# Substitutions in a minibinder against a Burkholderia DNA-binding protein

A tyrosine near the end of a long helix marked the binding site on the target, a DNA-binding protein from Burkholderia. Beside it lay a strip of mostly nonpolar side chains, flanked by charged residues. All structures and effects on binding were computed, not measured, and may be mistaken.

Target sequence: MSERNPETFQELQARLKSVVEAAEIARKREAADAIQAIRQIVLQYGISAEDIFGRARPNGGRRKRRGPVAPKYRNPETGVTWTGRGKPPQWIAGRNRDLFLITA

Starting binder, 76 residues: MNKISDEIIEFTARVAAAIERKIRNGEGPGGMARALSELEAILRRYMSRDDMRRYLERLPRVREADRRAEARRRAQ

Computed backbone of the complex, before any changes:
């Protein structure tokens, strides 16, 4: 806890590397903060996924839905949802979808 | 590198176009113009000058696609 001795060159290099890594993590965090702030606007003003990505009409033939499409997947870290239709969002693309399934 | 920025630019442009459409059509809650201003303030805070230029270049294409989709719906 008490570190009063002058640091070695190696200790200085380790601290510098740690500071650089922390700065990179903070920069990635700032990008995530921007996305989350935009998502809050979307939620606050009632902008739907349909408004943003368009009305995805199922091409499988007959109409299966009678009302708004309920979300099927949810990102537990951000709270963002996805209906399971169309192109998957990045947070679920290439991952095991069962991990995000809303089955409560 | 710029992979994440491209996705944010596209998403943001789509949000902006949706807000503008709602304003144009009188849809959504009061203060929808504030939503657009808040969005732009976020972009100015977090986007580099180059990111902002890319956004402004992308936005008209997204607006056009949004208006074409709207026109298709109205024709139905």
């Amino acid at each position: 806890m008490s570190e009063r001795n002058p640091e070695t060159f190696q200790e200085l290099q380790a601290r510098l590397k740690s500071v650089v890594e922390a700065a990179e993590i903070a920069r990635k965090r700032e990008a995530a903060d921007a996305i989350q702030a935009i998502r809050q606007i979307v939620l606050q003003y009632g902008i739907s996924a349909e408004d943003i990505f368009g009305r995805a009409r199922p091409n499988g033939g007959r109409r299966k839905r009678r009302g708004p499409v309920a979300p099927k997947y949810r990102n537990p870290e951000t709270g963002v949802t996805w209906t399971g239709r169309g192109k998957p969002p990045q947070w679920i693309a290439g991952r095991n979808r069962d991990l995000f399934l809303i089955t409560a | 590198m710029n992979k994440i920025s491209d996705e944010i630019i596209e998403f943001t442009a789509r949000v902006a176009a949706a807000i503008e459409r709602k304003i144009r059509n009188g849809e959504g809650p009061g203060g929808m113009a504030r939503a657009l201003s808040e969005l732009e303030a976020i972009l100015r805070r977090y986007m580099s000058r180059d990111d902002m230029r890319r956004y402004l270049e992308r936005l008209p294409r997204v607006r056009e696609a949004d208006r074409r989709a709207e026109a298709r719906r109205r024709a139905q």

Each design was compared with the parent sequence, meaning the best one up to that point. Residues belong to the binder unless assigned to the target.

## The rims at target Tyr45 and Arg27

Design 1 combined p.Glu7His and p.Gly31Trp, and predicted affinity was essentially unchanged. Trp31 in helix 2 rested against target Tyr45, which glycine had only grazed, but Pro29 lost its contact with that ring, so the effects may have cancelled. His7 scarcely reached target Ile35. Neither substitution was kept.

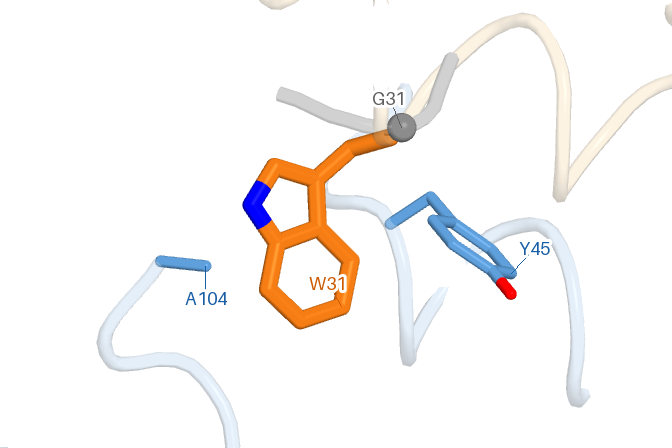
The p.Gly31Trp substitution beside target Tyr45 and Ala104, with the old side chain gray, the new one orange and target residues blue. Throughout, dashed lines are the polar contacts of just the one model drawn; the text counts only contacts that most of the models share.

With p.Lys3Tyr and p.Gly31Leu in design 2, computed binding went up. In the N-terminal loop, Tyr3 lay against target Arg27, where lysine had made no lasting contact. Leu31 and Arg34 met target Tyr45 as Pro29 left it. Better packing at either rim could explain the gain, and this became the parent sequence.

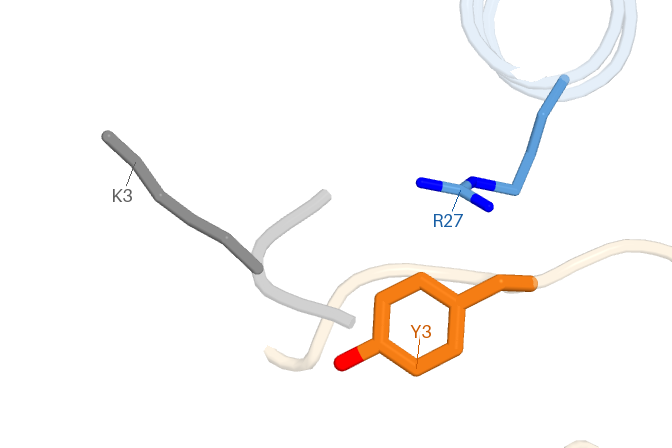
The p.Lys3Tyr substitution beside target Arg27.

## The nonpolar strip and target Asp51

Design 3 carried p.Ala35Phe and p.Leu39Ile, and the modelled interface deteriorated sharply. In the parent sequence, Ala35 sat against target Tyr45 and Leu39 against target Ile38 and Ile41. The variant could not be placed reliably, so crowding by the phenyl ring remained a conjecture. The pair was dropped.

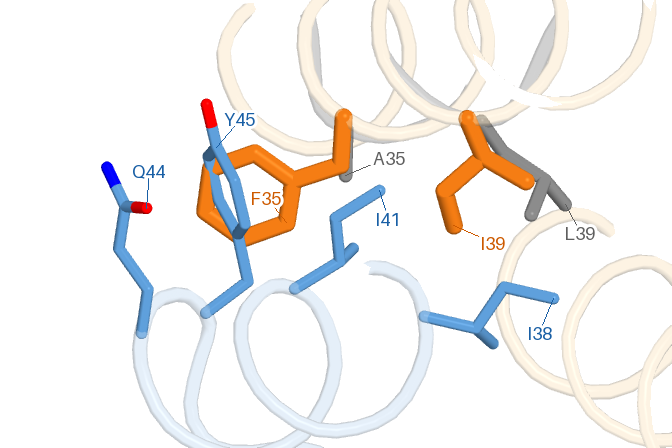
The p.Ala35Phe and p.Leu39Ile substitutions overlaid on the parent pose, near target Ile38, Ile41 and Tyr45.

Design 4 introduced p.Ile8Met and p.Arg14Val into helix 1, and predicted affinity was far lower. Met8 extended its reach from target Ile35 to target Ala34 and Ile38. Valine, however, could not reproduce the hydrogen bond from Arg14 to the backbone of target Ile52, and both position 14 and Phe11 lost touch with target Phe53. Those losses plausibly outweighed the added packing, and the parent sequence stood.

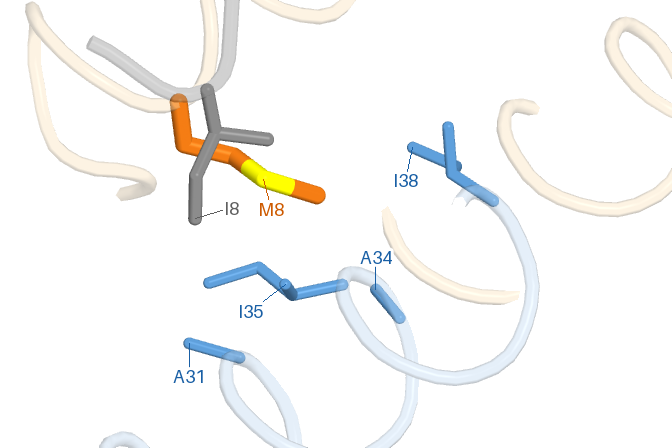
The p.Ile8Met substitution among target Ala31, Ala34, Ile35 and Ile38.

After p.Arg14Pro and p.Leu39Tyr in design 5, computed binding went down. Pro14 only skimmed target Ile52, while Tyr39 kept target Ile38 but not target Ile41. The binder shifted, and Tyr3, Ile8 and Phe11 each lost a partner, although other contacts formed. Proline, which lacks a backbone amide hydrogen, may also have strained helix 1. Both changes were discarded.

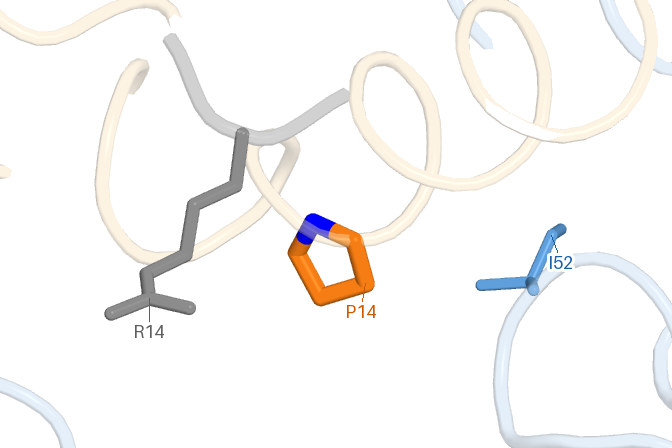
The p.Arg14Pro substitution beside target Ile52.

Design 6, with p.Asn2Gln and p.Leu43Ile, was expected to leave affinity about the same. Neither original residue engaged the target steadily, and afterwards Gln2 merely brushed target Arg27. These conservative, peripheral changes were not retained.

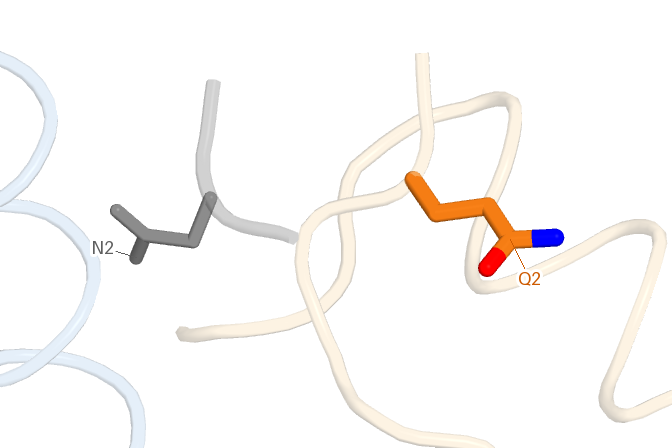
The p.Asn2Gln substitution, with no target residue near enough to be drawn.

Design 7 paired p.Phe11Ser with p.Arg14Leu, and predicted affinity was much lower. Phe11 had spanned target Ile38, Ile52 and Phe53, whereas the small, polar serine held none of them. Leu14 kept only target Phe53, and the binder moved. An underfilled nonpolar patch was a likely cause, and the design was set aside.

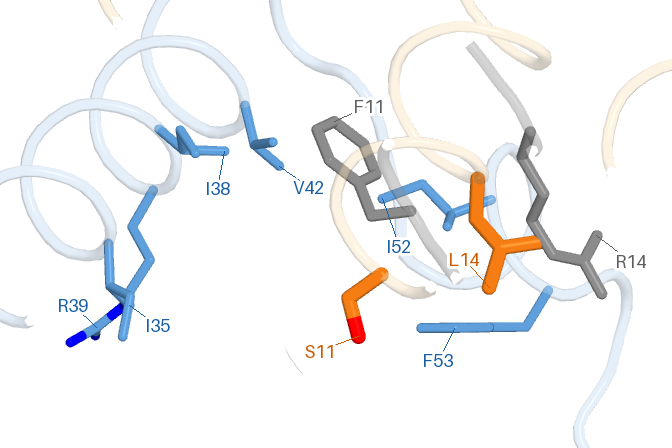
The p.Phe11Ser and p.Arg14Leu substitutions near target Ile38, Val42, Ile52 and Phe53.

With p.Ala18Leu and p.Leu39Val in design 8, the modelled interface deteriorated severely. Ala18 had fitted against target Asp51, perhaps leaving no room for leucine, and valine shortened a side chain that had reached target Ile38 and Ile41. No dependable pose was available to test either explanation, and neither change was kept.

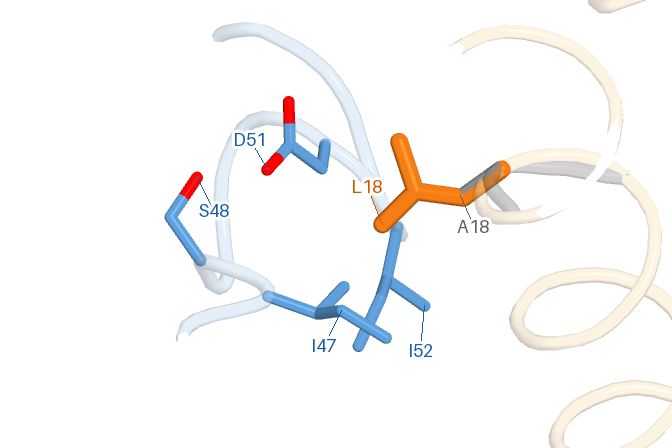
The p.Ala18Leu substitution overlaid on the parent pose, near target Ile47, Ser48, Asp51 and Ile52.

Design 9 contained p.Asn2Gly and p.Lys22Asn, and computed binding went down steeply. Lys22 had lain along target Asp51 and formed a salt bridge with it, but the shorter, neutral asparagine hardly reached it. Gly2 made only a glancing contact with target Arg27. The lost charge pair seemed the likelier cause, though it was not tested alone. The parent sequence was retained.

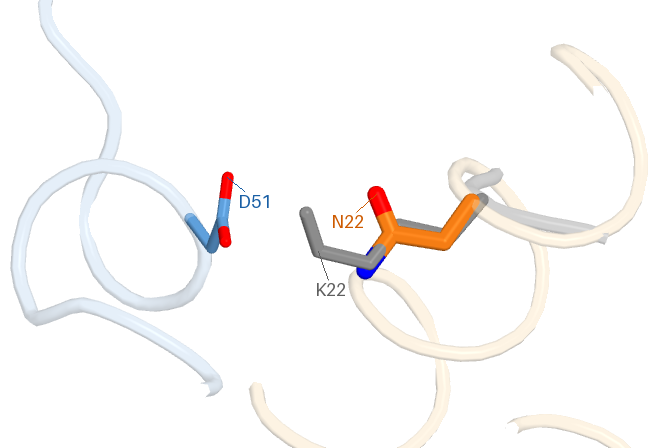
The p.Lys22Asn substitution beside target Asp51.

## The target's alanine patch and the interface edges

Design 10 brought in p.Met1Ser and p.Ile4Phe, and predicted affinity was higher. Ile4 had only grazed target Ala31, whereas Phe4 covered target Ala31 and Ala34. Alanines leave a shallow nonpolar surface on a helix, which probably suited the flat ring. Position 1 made no lasting contact in either form. Both substitutions entered the parent sequence.

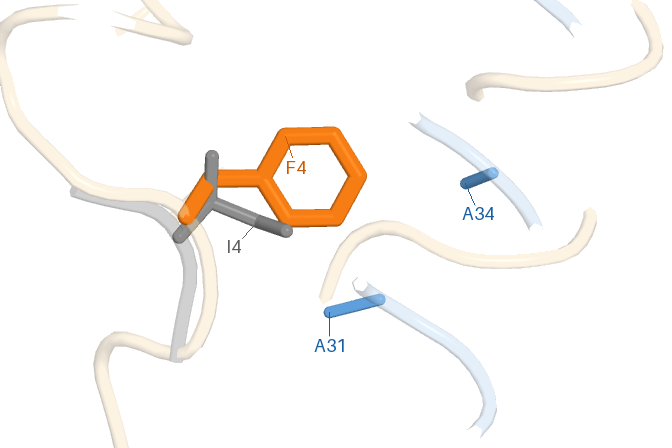
The p.Ile4Phe substitution beside target Ala31 and Ala34.

In design 11, p.Phe4Trp and p.Ala35Ile were expected to reduce affinity greatly. They enlarged the residues facing the target's alanine patch and target Tyr45, respectively, and no reliable complex emerged. As in design 3, bulk at position 35 was a suspect, but tryptophan could also have contributed. The pair was rejected.

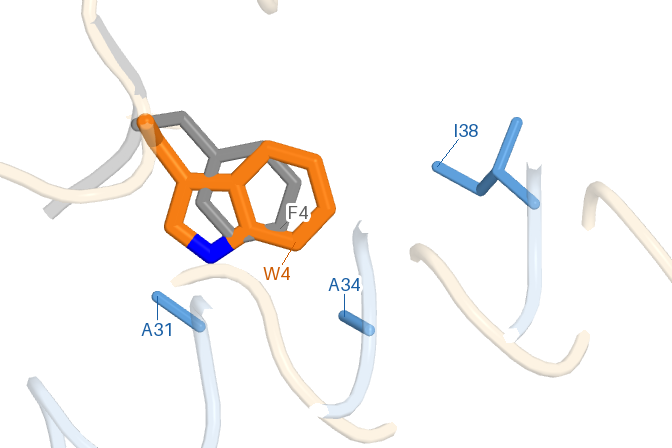
The p.Phe4Trp substitution overlaid on the parent pose, near target Ala31, Ala34 and Ile38.

Design 12 carried p.Arg21Lys and p.Asp66Asn, and computed binding held roughly level. Lys21 lost the salt bridge and backbone hydrogen bond that arginine had made with target Asp51, and position 66 in helix 3 lost a faint contact there. These links appeared dispensable, possibly because Lys22 still paired with the aspartate. The parent sequence stayed.

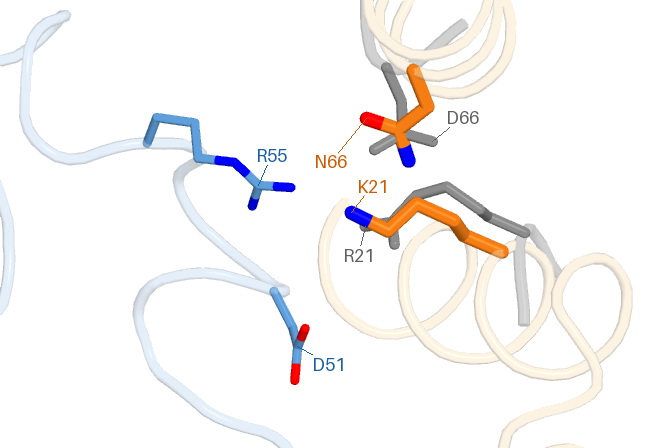
The p.Arg21Lys and p.Asp66Asn substitutions near target Asp51 and Arg55.

With p.Leu43Ile and p.Tyr46Phe, design 13 had about the same predicted affinity. Phe46 preserved the packing against target Glu30 and Ala34 and the backbone hydrogen bond with target Arg27, suggesting that the hydroxyl mattered little. Ile43 gave up a marginal contact with target Ile38, and Phe4 slipped off target Ala34. Neither change was adopted.

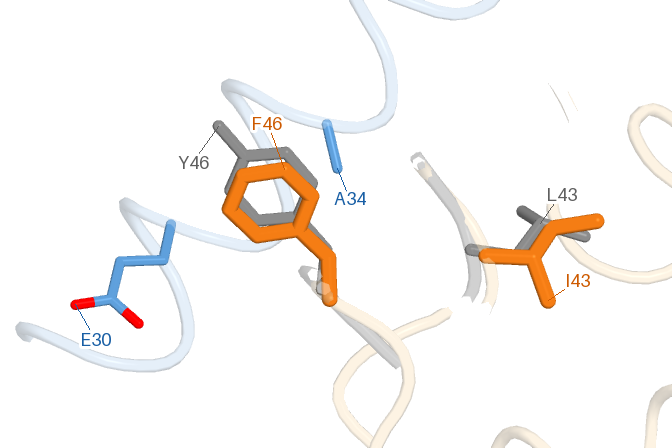
The p.Leu43Ile and p.Tyr46Phe substitutions with target Glu30 and Ala34.

Design 14 combined p.Tyr3Asp and p.Arg34Met, and the modelled interface was of similar quality. Asp3 stayed against target Arg27 and added a salt bridge, although exposed charge pairs often gain little because water competes for them. Met34 kept the contact with target Tyr45, while Leu31 lost it. The design was not carried forward.

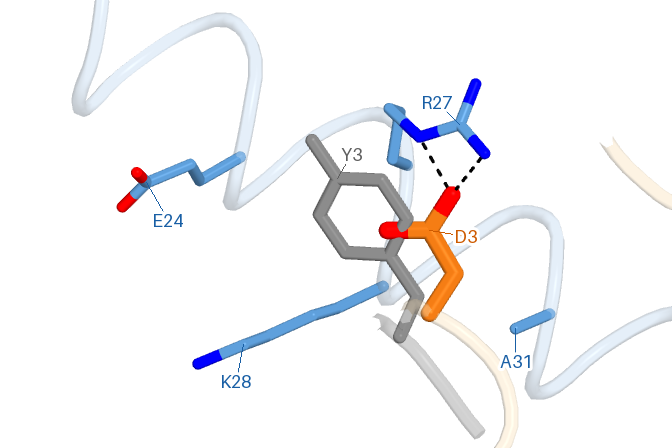
The p.Tyr3Asp substitution near target Glu24, Arg27, Lys28 and Ala31.

Design 15 joined p.Tyr46Phe to p.Pro60Ala, and computed binding hardly moved. Phe46 again matched the contacts of tyrosine, and position 60 remained outside the interface. The Arg14 hydrogen bond to target Ile52 and the Arg21 salt bridge to target Asp51 both lapsed, implying that neither was essential. The parent sequence was unchanged.

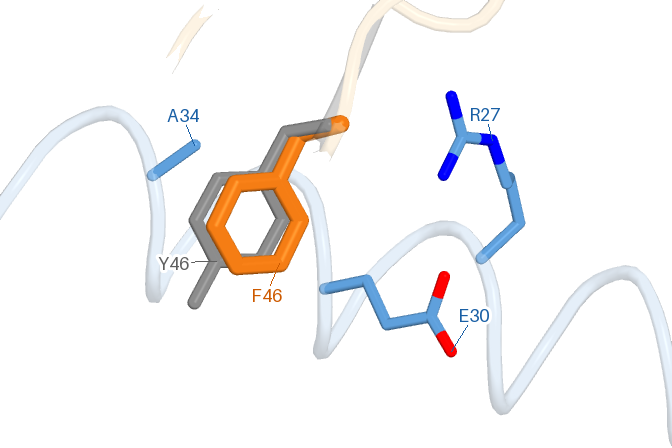
The p.Tyr46Phe substitution near target Arg27, Glu30 and Ala34.

## The helical face around target Ile38 and Ile41

Design 16 introduced p.Phe4Glu and p.Phe11Val, and predicted affinity was lower. The charged Glu4 left the target's alanine patch, while Val11 reached target Phe53 but no longer target Ile38 or Ile52. Reduced nonpolar coverage at either position could account for the decline, and both phenylalanines were kept.

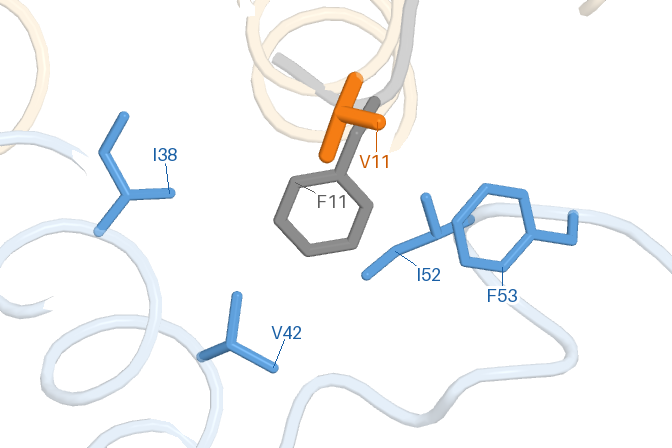
The p.Phe11Val substitution near target Ile38, Val42, Ile52 and Phe53.

In design 17, p.Leu31Val and p.Glu38Lys were expected to make little difference to affinity. Val31 still met target Tyr45. Lys38 stayed against target Ile41 but lost the glutamate's packing and hydrogen bond with target Tyr45, and Arg34 and Phe4 also shed contacts. This edge apparently tolerated a charge reversal, but the parent sequence remained.

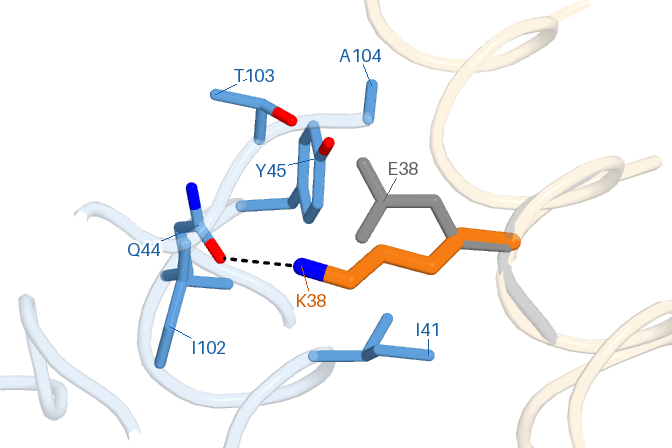
The p.Glu38Lys substitution near target Ile41, Gln44 and Tyr45.

Design 18 paired p.Ile8Asp with p.Phe11Trp, and the modelled interface improved. Trp11 kept target Ile38 and Phe53, released target Ile52 and gained target Arg39 and Val42. Asp8 lay against target Ile35, as isoleucine had. Tyr3 added packing with target Glu24 and Lys28 and a hydrogen bond to the former, while the Arg14 hydrogen bond and Arg21 salt bridge disappeared. The larger indole probably filled the nonpolar patch more fully, although its effect was not separated from that of Asp8. Both substitutions were kept.

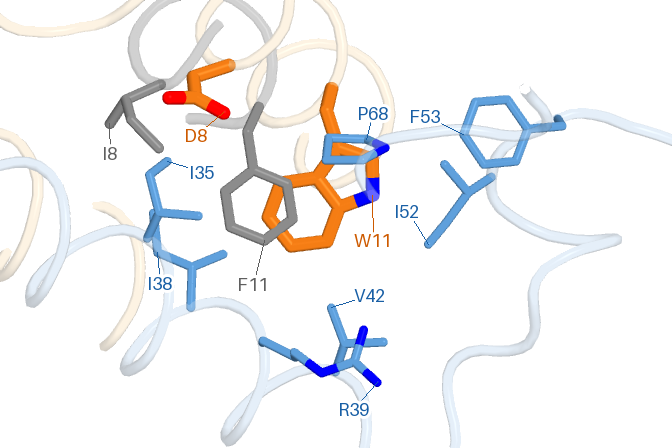
The p.Ile8Asp and p.Phe11Trp substitutions near target Ile35, Ile38, Arg39, Val42 and Phe53.

## The interface as a whole

Design 18 was the best overall, with a confidently modelled interface and far higher predicted affinity than the starting binder. It carried p.Met1Ser, p.Lys3Tyr, p.Ile4Phe, p.Ile8Asp, p.Phe11Trp and p.Gly31Leu.

Final binder: SNYFSDEDIEWTARVAAAIERKIRNGEGPGLMARALSELEAILRRYMSRDDMRRYLERLPRVREADRRAEARRRAQ

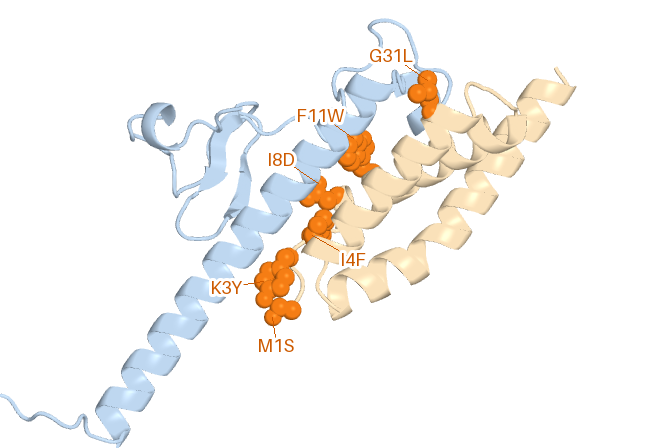
The final complex, with the target pale blue, the binder pale orange and side chains that differ from the start as orange spheres.

Because substitutions came in pairs, the preferences at single positions were inferred. The predictions favored a large aromatic residue at position 11 against target Ile38 and Phe53, phenylalanine at position 4 over target Ala31 and Ala34, and lysine at position 22 beside target Asp51. They also favored the long Arg14 side chain across target Ile52 and Phe53, Leu39 on target Ile38, and an aliphatic residue at position 31 next to target Tyr45. Position 3 accepted tyrosine or aspartate, position 46 accepted tyrosine or phenylalanine, and positions 21, 34 and 38 tolerated the changes tried.

The predictions disfavored designs that enlarged Ala18 or Ala35, shrank position 11, replaced Arg14 or Leu39, placed a charge at position 4, or removed the charge at position 22.